# Designing a minibinder for a bifunctional nuclease family protein

The surface we are covering has two parts: the edge of a β-strand and, beside it, a helix that exposes both hydrophobic and charged side chains. It belongs to a bifunctional nuclease family protein from Planctomycetota, possibly a single domain of it. Our 85-residue binder lays its second strand along that edge and its second helix against the target's helix.

Target sequence: MALVAAKLSKVMVLDNKTYHTIFIEEAGGAKRHFPIEIGLFEAVALIRKLDGEDTLRPMTHDLMQNVVSALGGSIKEVHITELKNATFFAEVVIETEDGEVTVDARPSDALVLAASAKVDLFVDDSVFQASMTV

Starting binder: QAYIYIEMKSKNGNQIIFIFDIDPDDFPEEIEEEEIFDLNLSKEVKELLKKIFKIAKKNGNKDDIEFKFFKSDKEFEKFIEKIKQ

Predicted structure:
Amino acid sequence: MALVAAKLSKVMVLDNKTYHTIFIEEAGGAKRHFPIEIGLFEAVALIRKLDGEDTLRPMTHDLMQNVVSALGGSIKEVHITELKNATFFAEVVIETEDGEVTVDARPSDALVLAASAKVDLFVDDSVFQASMTV
Amino acid sequence: QAYIYIEMKSKNGNQIIFIFDIDPDDFPEEIEEEEIFDLNLSKEVKELLKKIFKIAKKNGNKDDIEFKFFKSDKEFEKFIEKIKQ
Repeated sequence: MALVAAKLSKVMVLDNKTYHTIFIEEAGGAKRHFPIEIGLFEAVALIRKLDGEDTLRPMTHDLMQNVVSALGGSIKEVHITELKNATFFAEVVIETEDGEVTVDARPSDALVLAASAKVDLFVDDSVFQASMTV
Repeated sequence: QAYIYIEMKSKNGNQIIFIFDIDPDDFPEEIEEEEIFDLNLSKEVKELLKKIFKIAKKNGNKDDIEFKFFKSDKEFEKFIEKIKQ
């Protein structure tokens, strides 16, 4: 319902575990935060993009961005839109000649694309509220 | 169990944290960069650690990487709960 600015604050990799944790923090106000569990390959991709230098770059997310550009669009921003049944939902906002298009995405992929395209992250206020009850 | 905690900050200020559980009997008194790669770590984690150490050397600031060591589950869990808050 109401999007607030947010950022990725931490990436925590647990060796020999299936799931790894990222932390999303509200950019202002109460600095609310919540964890999201993601897979190892998504955590790896995210870390490489956060440093901005990569001799072994993640080809998949770069290809996604290149495909968007080849079709005349650009990534504008990403959203984490909902927390439902312990699952986070996200979307990538793409600007095109015909207006904006939103594409459903896993939060991990949306975050990698946001880091790669250097665009902002927003979180629906309801996601912060729902994460505080667990 | 014993645990090794490694922390670095990205150029944008994000915390990047690695946590390994190891056998206390295999735990070295002090861990240098080279000794981490002798540990039985997954290939993906080793590659990430190599990249992180390379970035720290490139920036000329080894103080950007912080190590912590925990020799019991109790100490580790207490610390991790603090980090998750």

All structures and outcomes here, whether gains, losses or ties, are computational predictions rather than measurements. Mutations are always in the binder, and each candidate is compared with the parent sequence, the best design up to that point.

## 1. I17A/Q85V

With I17A/Q85V, the modelled interface deteriorates. On the pairing strand, alanine keeps isoleucine's backbone hydrogen bonds to target V11 and V13 and still touches target M12. At the binder's C-terminus, valine loses the backbone hydrogen bond to target H33. Either that loss or the smaller side chain at 17 could be responsible.

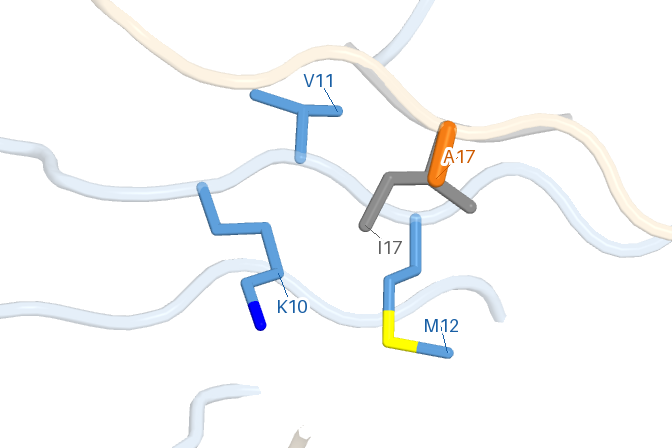
I17A beside target K10, V11 and M12, with the old side chain gray, the new one orange and target residues blue. Each close-up shows one of several predicted models, with close polar atoms joined by dashes; the text goes by what most predictions agree on, which may be fewer bonds.

## 2. S10Y/I19M/E47V/Q85T

S10Y/I19M/E47V/Q85T is predicted to diminish binding. Tyrosine adds a hydrogen bond to target D51, methionine and threonine preserve the old contacts, and position 47 stays off the interface. However, binder N14 releases target L8 and L50, and binder I83 releases target K10. These indirect losses may outweigh the gain.

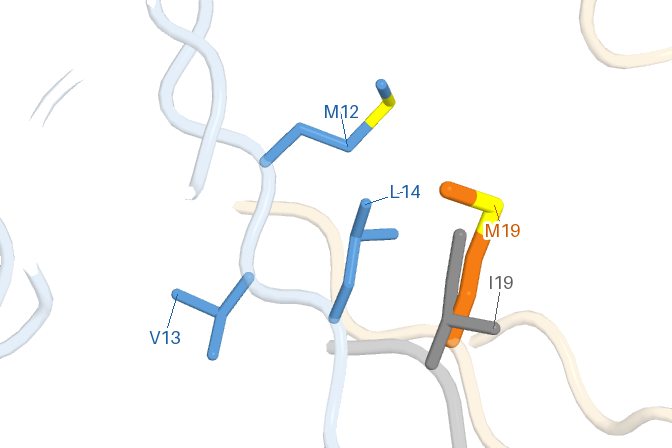
I19M with target M12, V13 and L14.

## 3. I16W

I16W is predicted to be harmful. The original isoleucine reaches from the pairing strand to I47 on the target helix. With tryptophan, the binder cannot be placed reliably, so we have no new contacts to read. The indole ring may simply be too bulky.

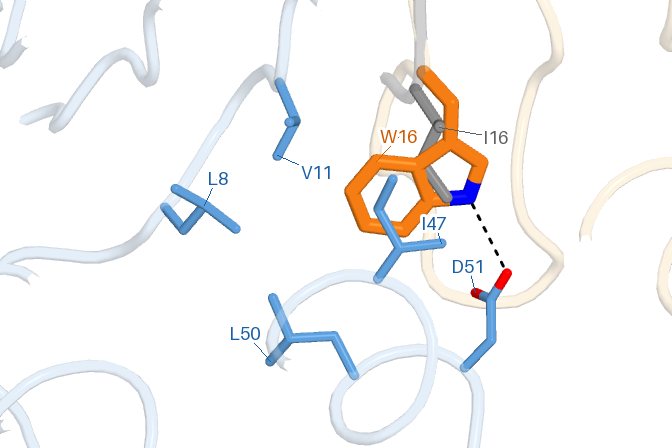
I16W among target L8, V11, I47, L50 and D51.

## 4. K58F

K58F is predicted to be harmless. Neither side chain at this position on the second helix holds a lasting contact with the target, so the aromatic ring apparently has nothing to bury itself against. We keep the starting sequence.

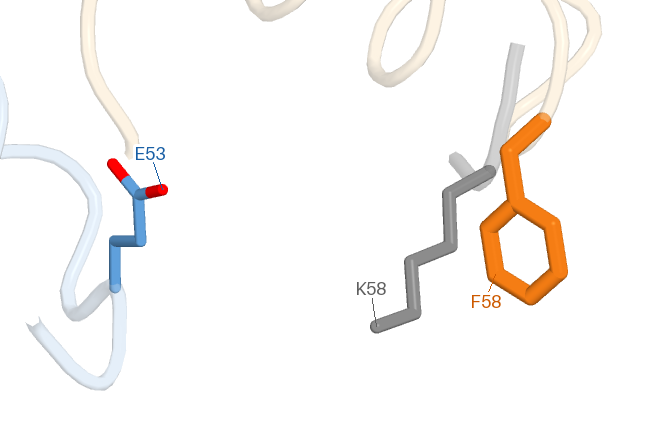
K58F and target E53.

## 5. N12R

N12R is predicted to boost binding. In the loop before the pairing strand, asparagine only grazes target L50. Arginine lies against target L50, A115 and K118 and hydrogen-bonds to the backbone of target K49 and A115, while binder K11 picks up target D51. The longer reach seems to outweigh the nearby positive charge of target K118. This becomes the parent sequence.

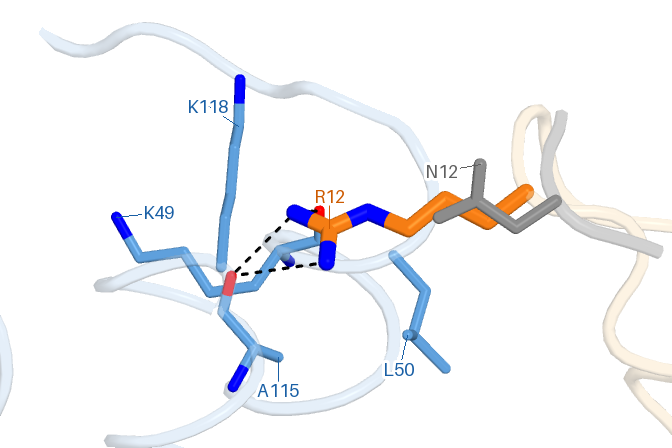
N12R with target K49, L50, A115 and K118.

## 6. E44I/I52L

The modelled interface improves with E44I/I52L, both on the second helix. Isoleucine keeps glutamate's contacts with target L40 and F41 and adds target V44, a hydrophobic patch that should suit it. Leucine at 52 settles against target I47 and D51, which its predecessor hardly reached. We cannot divide the credit, and both mutations go forward.

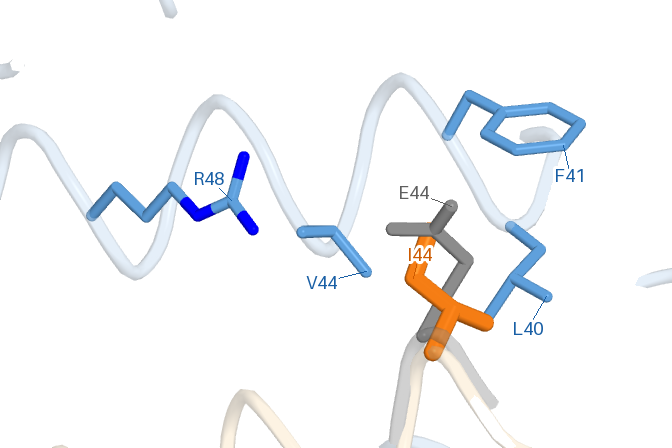
E44I with target L40, F41, V44 and R48.

## 7. K11A

K11A leaves predicted binding about level, and the parent sequence stays. This loop residue hydrogen-bonds to target D51 through its backbone, which alanine does too, while also resting against that aspartate. Lysine's charge appears dispensable.

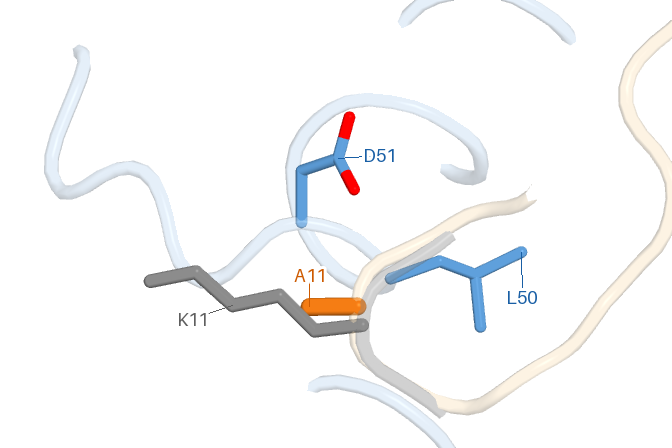
K11A beside target L50 and D51.

## 8. Q85T

Q85T is predicted to be neutral, and we leave it behind. In the current parent sequence, the terminal glutamine only brushes target H33, and threonine does the same.

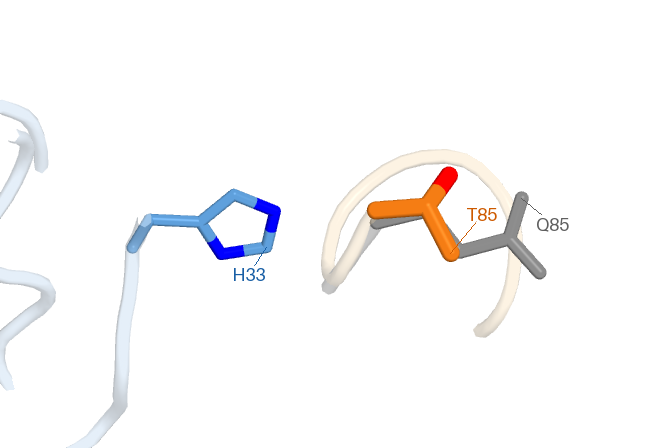
Q85T and target H33.

## 9. M8I/F20K/I55N/K84L

M8I/F20K/I55N/K84L is predicted to be helpful. At the end of the pairing strand, lysine adds a salt bridge to target D15. On the second helix, asparagine turns a marginal contact with target D51 into a hydrogen bond. Leucine, on the third helix, stays against target F23 and gains a backbone hydrogen bond to target H33. Position 8 makes no contact.

Binder K11 and I83 lose backbone hydrogen bonds, but an unfavorable charge pairing between binder K51 and target R48 also disappears. Better-matched chemistry plausibly explains the net gain, and the whole set enters the parent sequence.

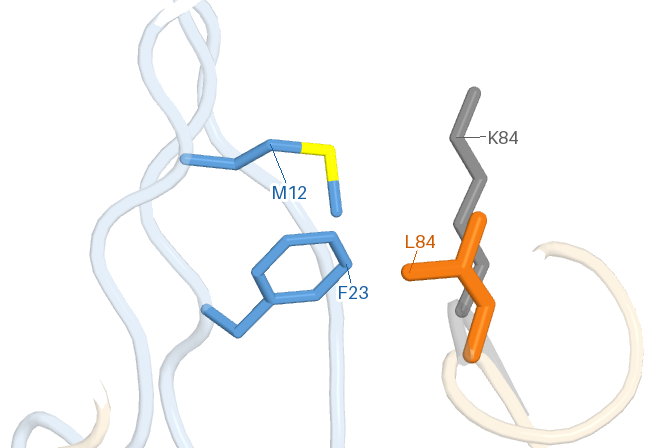
K84L with target M12 and F23.

## 10. I16T/K20L/K51L/L84A

Predicted binding falls with I16T/K20L/K51L/L84A. Threonine still touches target I47 and hydrogen-bonds to target D51, and L51 on the binder meets target R48. But leucine at 20 gives up the salt bridge, alanine loses target F23 and the bond to H33, and binder S10 and R12 slip off target L50. Reduced hydrophobic packing is one likely cost.

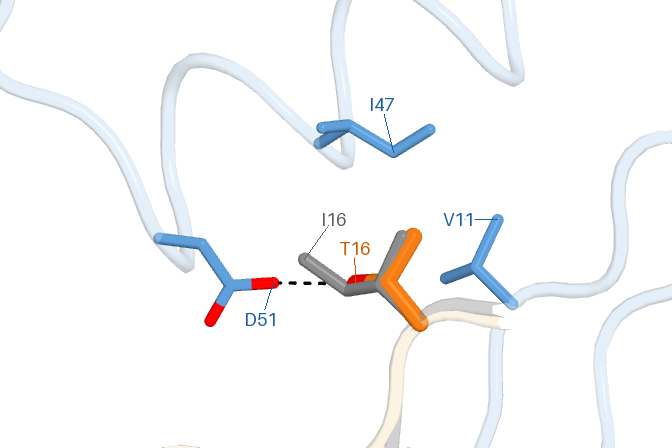
I16T with target V11, I47 and D51.

## 11. L48N/L52R/N55P/L84A

L48N/L52R/N55P/L84A is predicted to be harmful. Arginine forms a salt bridge with target D51, but positions 48 and 52 largely surrender their hold on target V44 and I47. Proline loses target D51 and may distort the helix, while alanine keeps target F23 without the bond to H33. New charge pairs apparently cannot make up for all this.

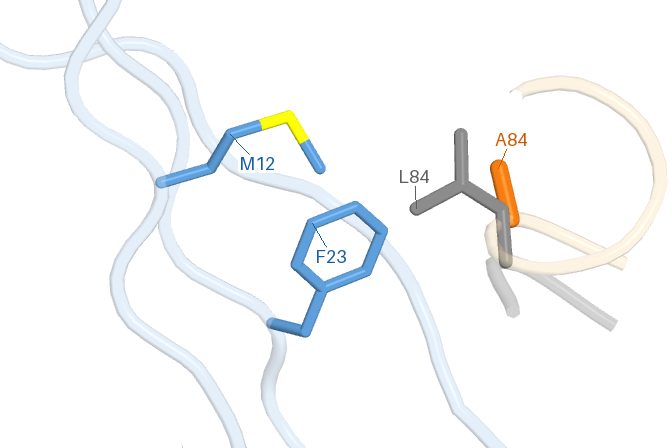
L84A with target M12 and F23.

## 12. R12Q/I16H/I19V/S42K

The modelled interface deteriorates under R12Q/I16H/I19V/S42K. Glutamine holds target L50 but no longer reaches A115 or K118. Histidine puts a polar ring against target I47 and L50, valine trades target M12 for L14, and lysine in the loop at 42 stays bonded to target D15. The shorter reach at 12 and the polarity at 16 are both suspects.

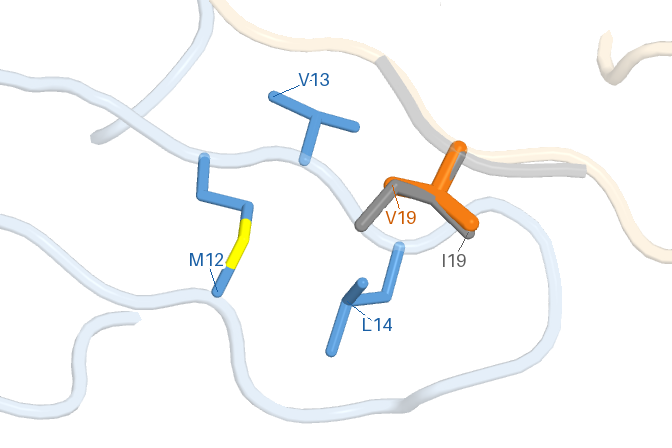
I19V with target M12, V13 and L14.

## 13. N14Q/Q15P/K20L/F37L

N14Q/Q15P/K20L/F37L is predicted to be harmless, though we do not adopt it. Glutamine loses the hydrogen bond to target L8. Proline, which has no amide hydrogen, loses the strand pairing with target S9 but keeps V11. Leucine at 20 touches target D15 without a salt bridge, and position 37 is off the interface. New contacts from binder K11, I16 and V45 may compensate.

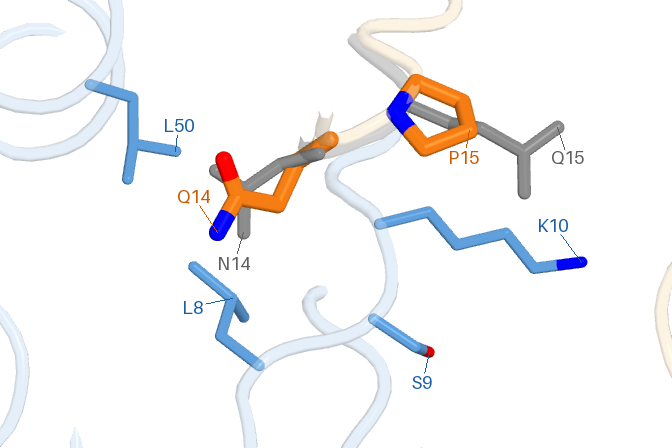
Q15P and N14Q with target L8, S9, K10 and L50.

## 14. S42T

S42T makes little predicted difference, so the parent sequence stands. Threonine retains serine's hydroxyl and its backbone and side-chain hydrogen bonds to target D15. Its added packing against target D15 and N16 brings no clear benefit.

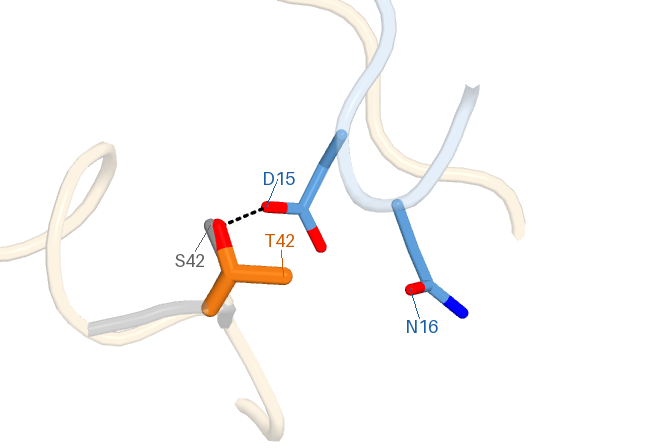
S42T with target D15 and N16.

## 15. S10A/I16L/K20D/S42A

S10A/I16L/K20D/S42A is predicted to diminish binding sharply, and no dependable binding mode emerges. We can only reason from the parent sequence. Aspartate at 20 would face the like charge of target D15 just as alanine at 42 removes a hydroxyl bonded to it. The other mutations alter side chains that sat against target L50 and I47.

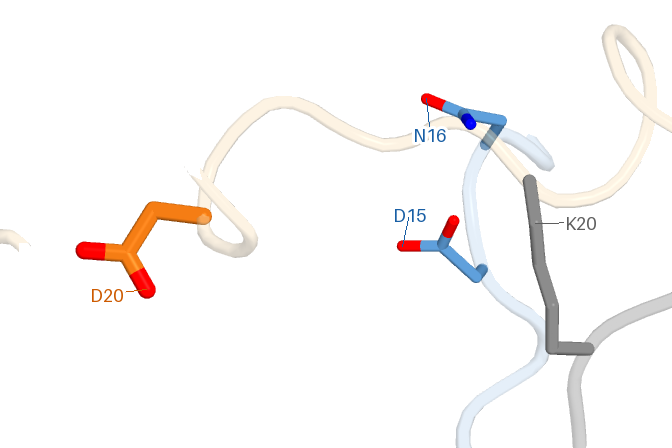
K20D with target D15 and N16, the variant laid onto the earlier design's pose.

## 16. R12M/Q15D/K20L/K51E

With R12M/Q15D/K20L/K51E, the modelled interface holds steady, and we keep the parent sequence. Methionine still reaches target L50 and A115, suggesting that length matters more than charge at 12. Aspartate preserves the strand pairing. The salt bridge from position 20 to target D15 goes, while glutamate on the second helix forms one with target R48, perhaps an even trade.

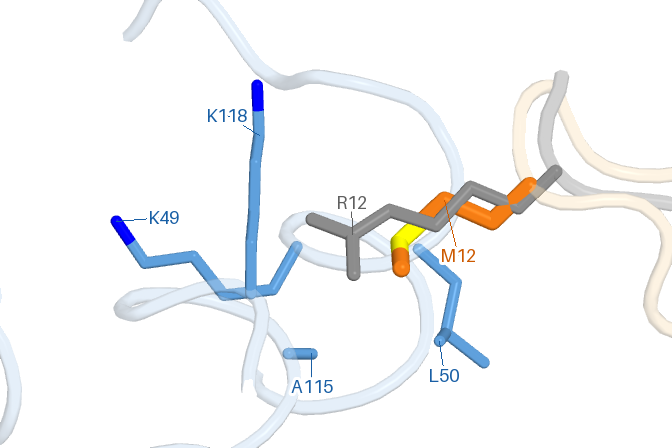
R12M with target K49, L50, A115 and K118.

## 17. L41I/S42T/F53Y/D64E

L41I/S42T/F53Y/D64E is predicted to boost binding and becomes the parent sequence. Loop positions 41 and 42 keep their contacts with target D15, while 53 and 64 make none. Elsewhere, binder K11 regains its bond to target D51, binder I16 adds target V11, and binder F18 shifts from target V13 to D15. S42T alone was neutral, and the mutated residues' own contacts do not explain the gain.

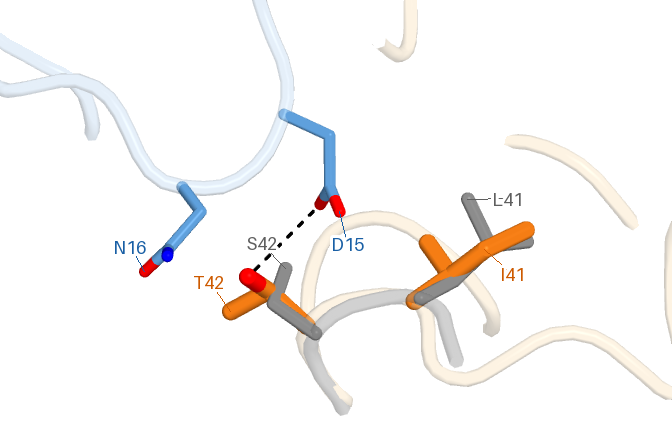
S42T and L41I with target D15 and N16.

## 18. F27L/N59R

F27L/N59R is predicted to be neutral and is not kept. Arginine reaches from the second helix to form a new salt bridge with target D51, while position 27 stays away from the target. Binder S10 also gains target D51, but binder L84 loses its bond to target H33, which may offset the additions.

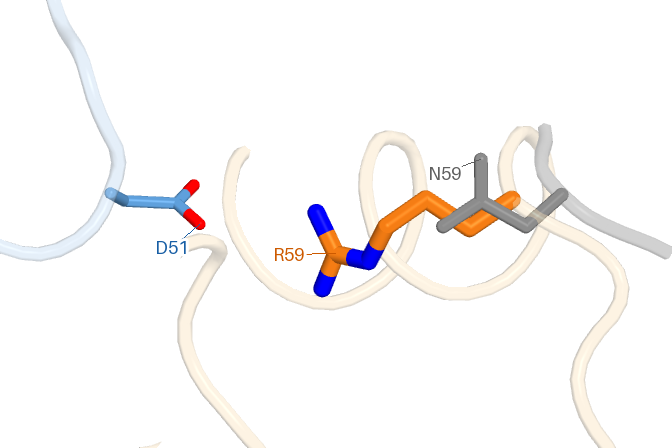
N59R and target D51.

## 19. I16Q/F18L/D21A/L48F

The modelled interface deteriorates severely with I16Q/F18L/D21A/L48F, and the binder's position becomes uncertain. In the parent sequence, I16 contacts target V11 and I47, F18 target D15, and L48 target V44 and I47, while D21 forms a salt bridge with target K17. Adding polarity and bulk around target I47 while removing that bridge could be too much at once.

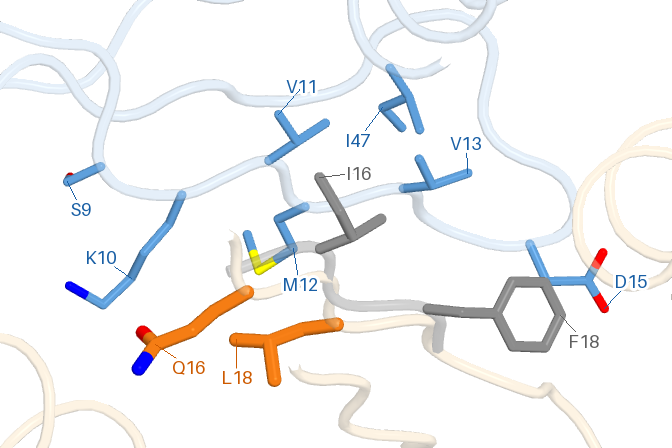
I16Q and F18L with target S9, K10, V11, M12, V13, D15 and I47.

## What this target wants from a binder

The best design is candidate 17, predicted to bind far better than the start, with a confidently modelled interface. It carries M8I/N12R/F20K/L41I/S42T/E44I/I52L/F53Y/I55N/D64E/K84L.

Final binder: QAYIYIEIKSKRGNQIIFIKDIDPDDFPEEIEEEEIFDLNITKIVKELLKKLYKNAKKNGNKDEIEFKFFKSDKEFEKFIEKILQ

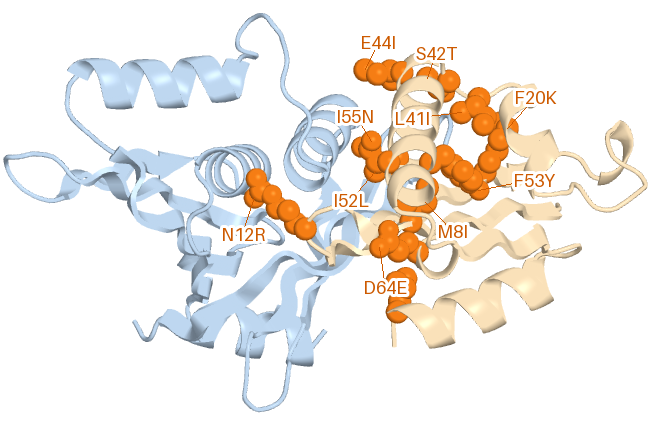
The final complex, with the target pale blue, the binder pale orange and side chains that differ from the start as orange spheres.

The predictions favor a strand whose positions 15, 17 and 19 pair through their backbone with target S9, V11, V13 and D15. Beside it, they favor aliphatic side chains at binder positions 16, 44, 48 and 52, covering target V11, V44 and I47. Isoleucine is the safest choice at 16: every candidate replacing it fares worse, although only tryptophan is tested alone.

Around that core, the models favor a long side chain at binder position 12 to reach target L50 and A115, and leucine at 84 against target F23. Target D15 is well served by serine or threonine at binder position 42 and lysine at 20, though leucine at 20 can be tolerated. Target D51 accepts a hydrogen bond from the binder's N55.

The predictions argue against a bulky ring at 16 and, less directly because those mutations come in groups, against an acid facing target D15, proline in the contacting helix, and trading hydrophobic packing for extra salt bridges.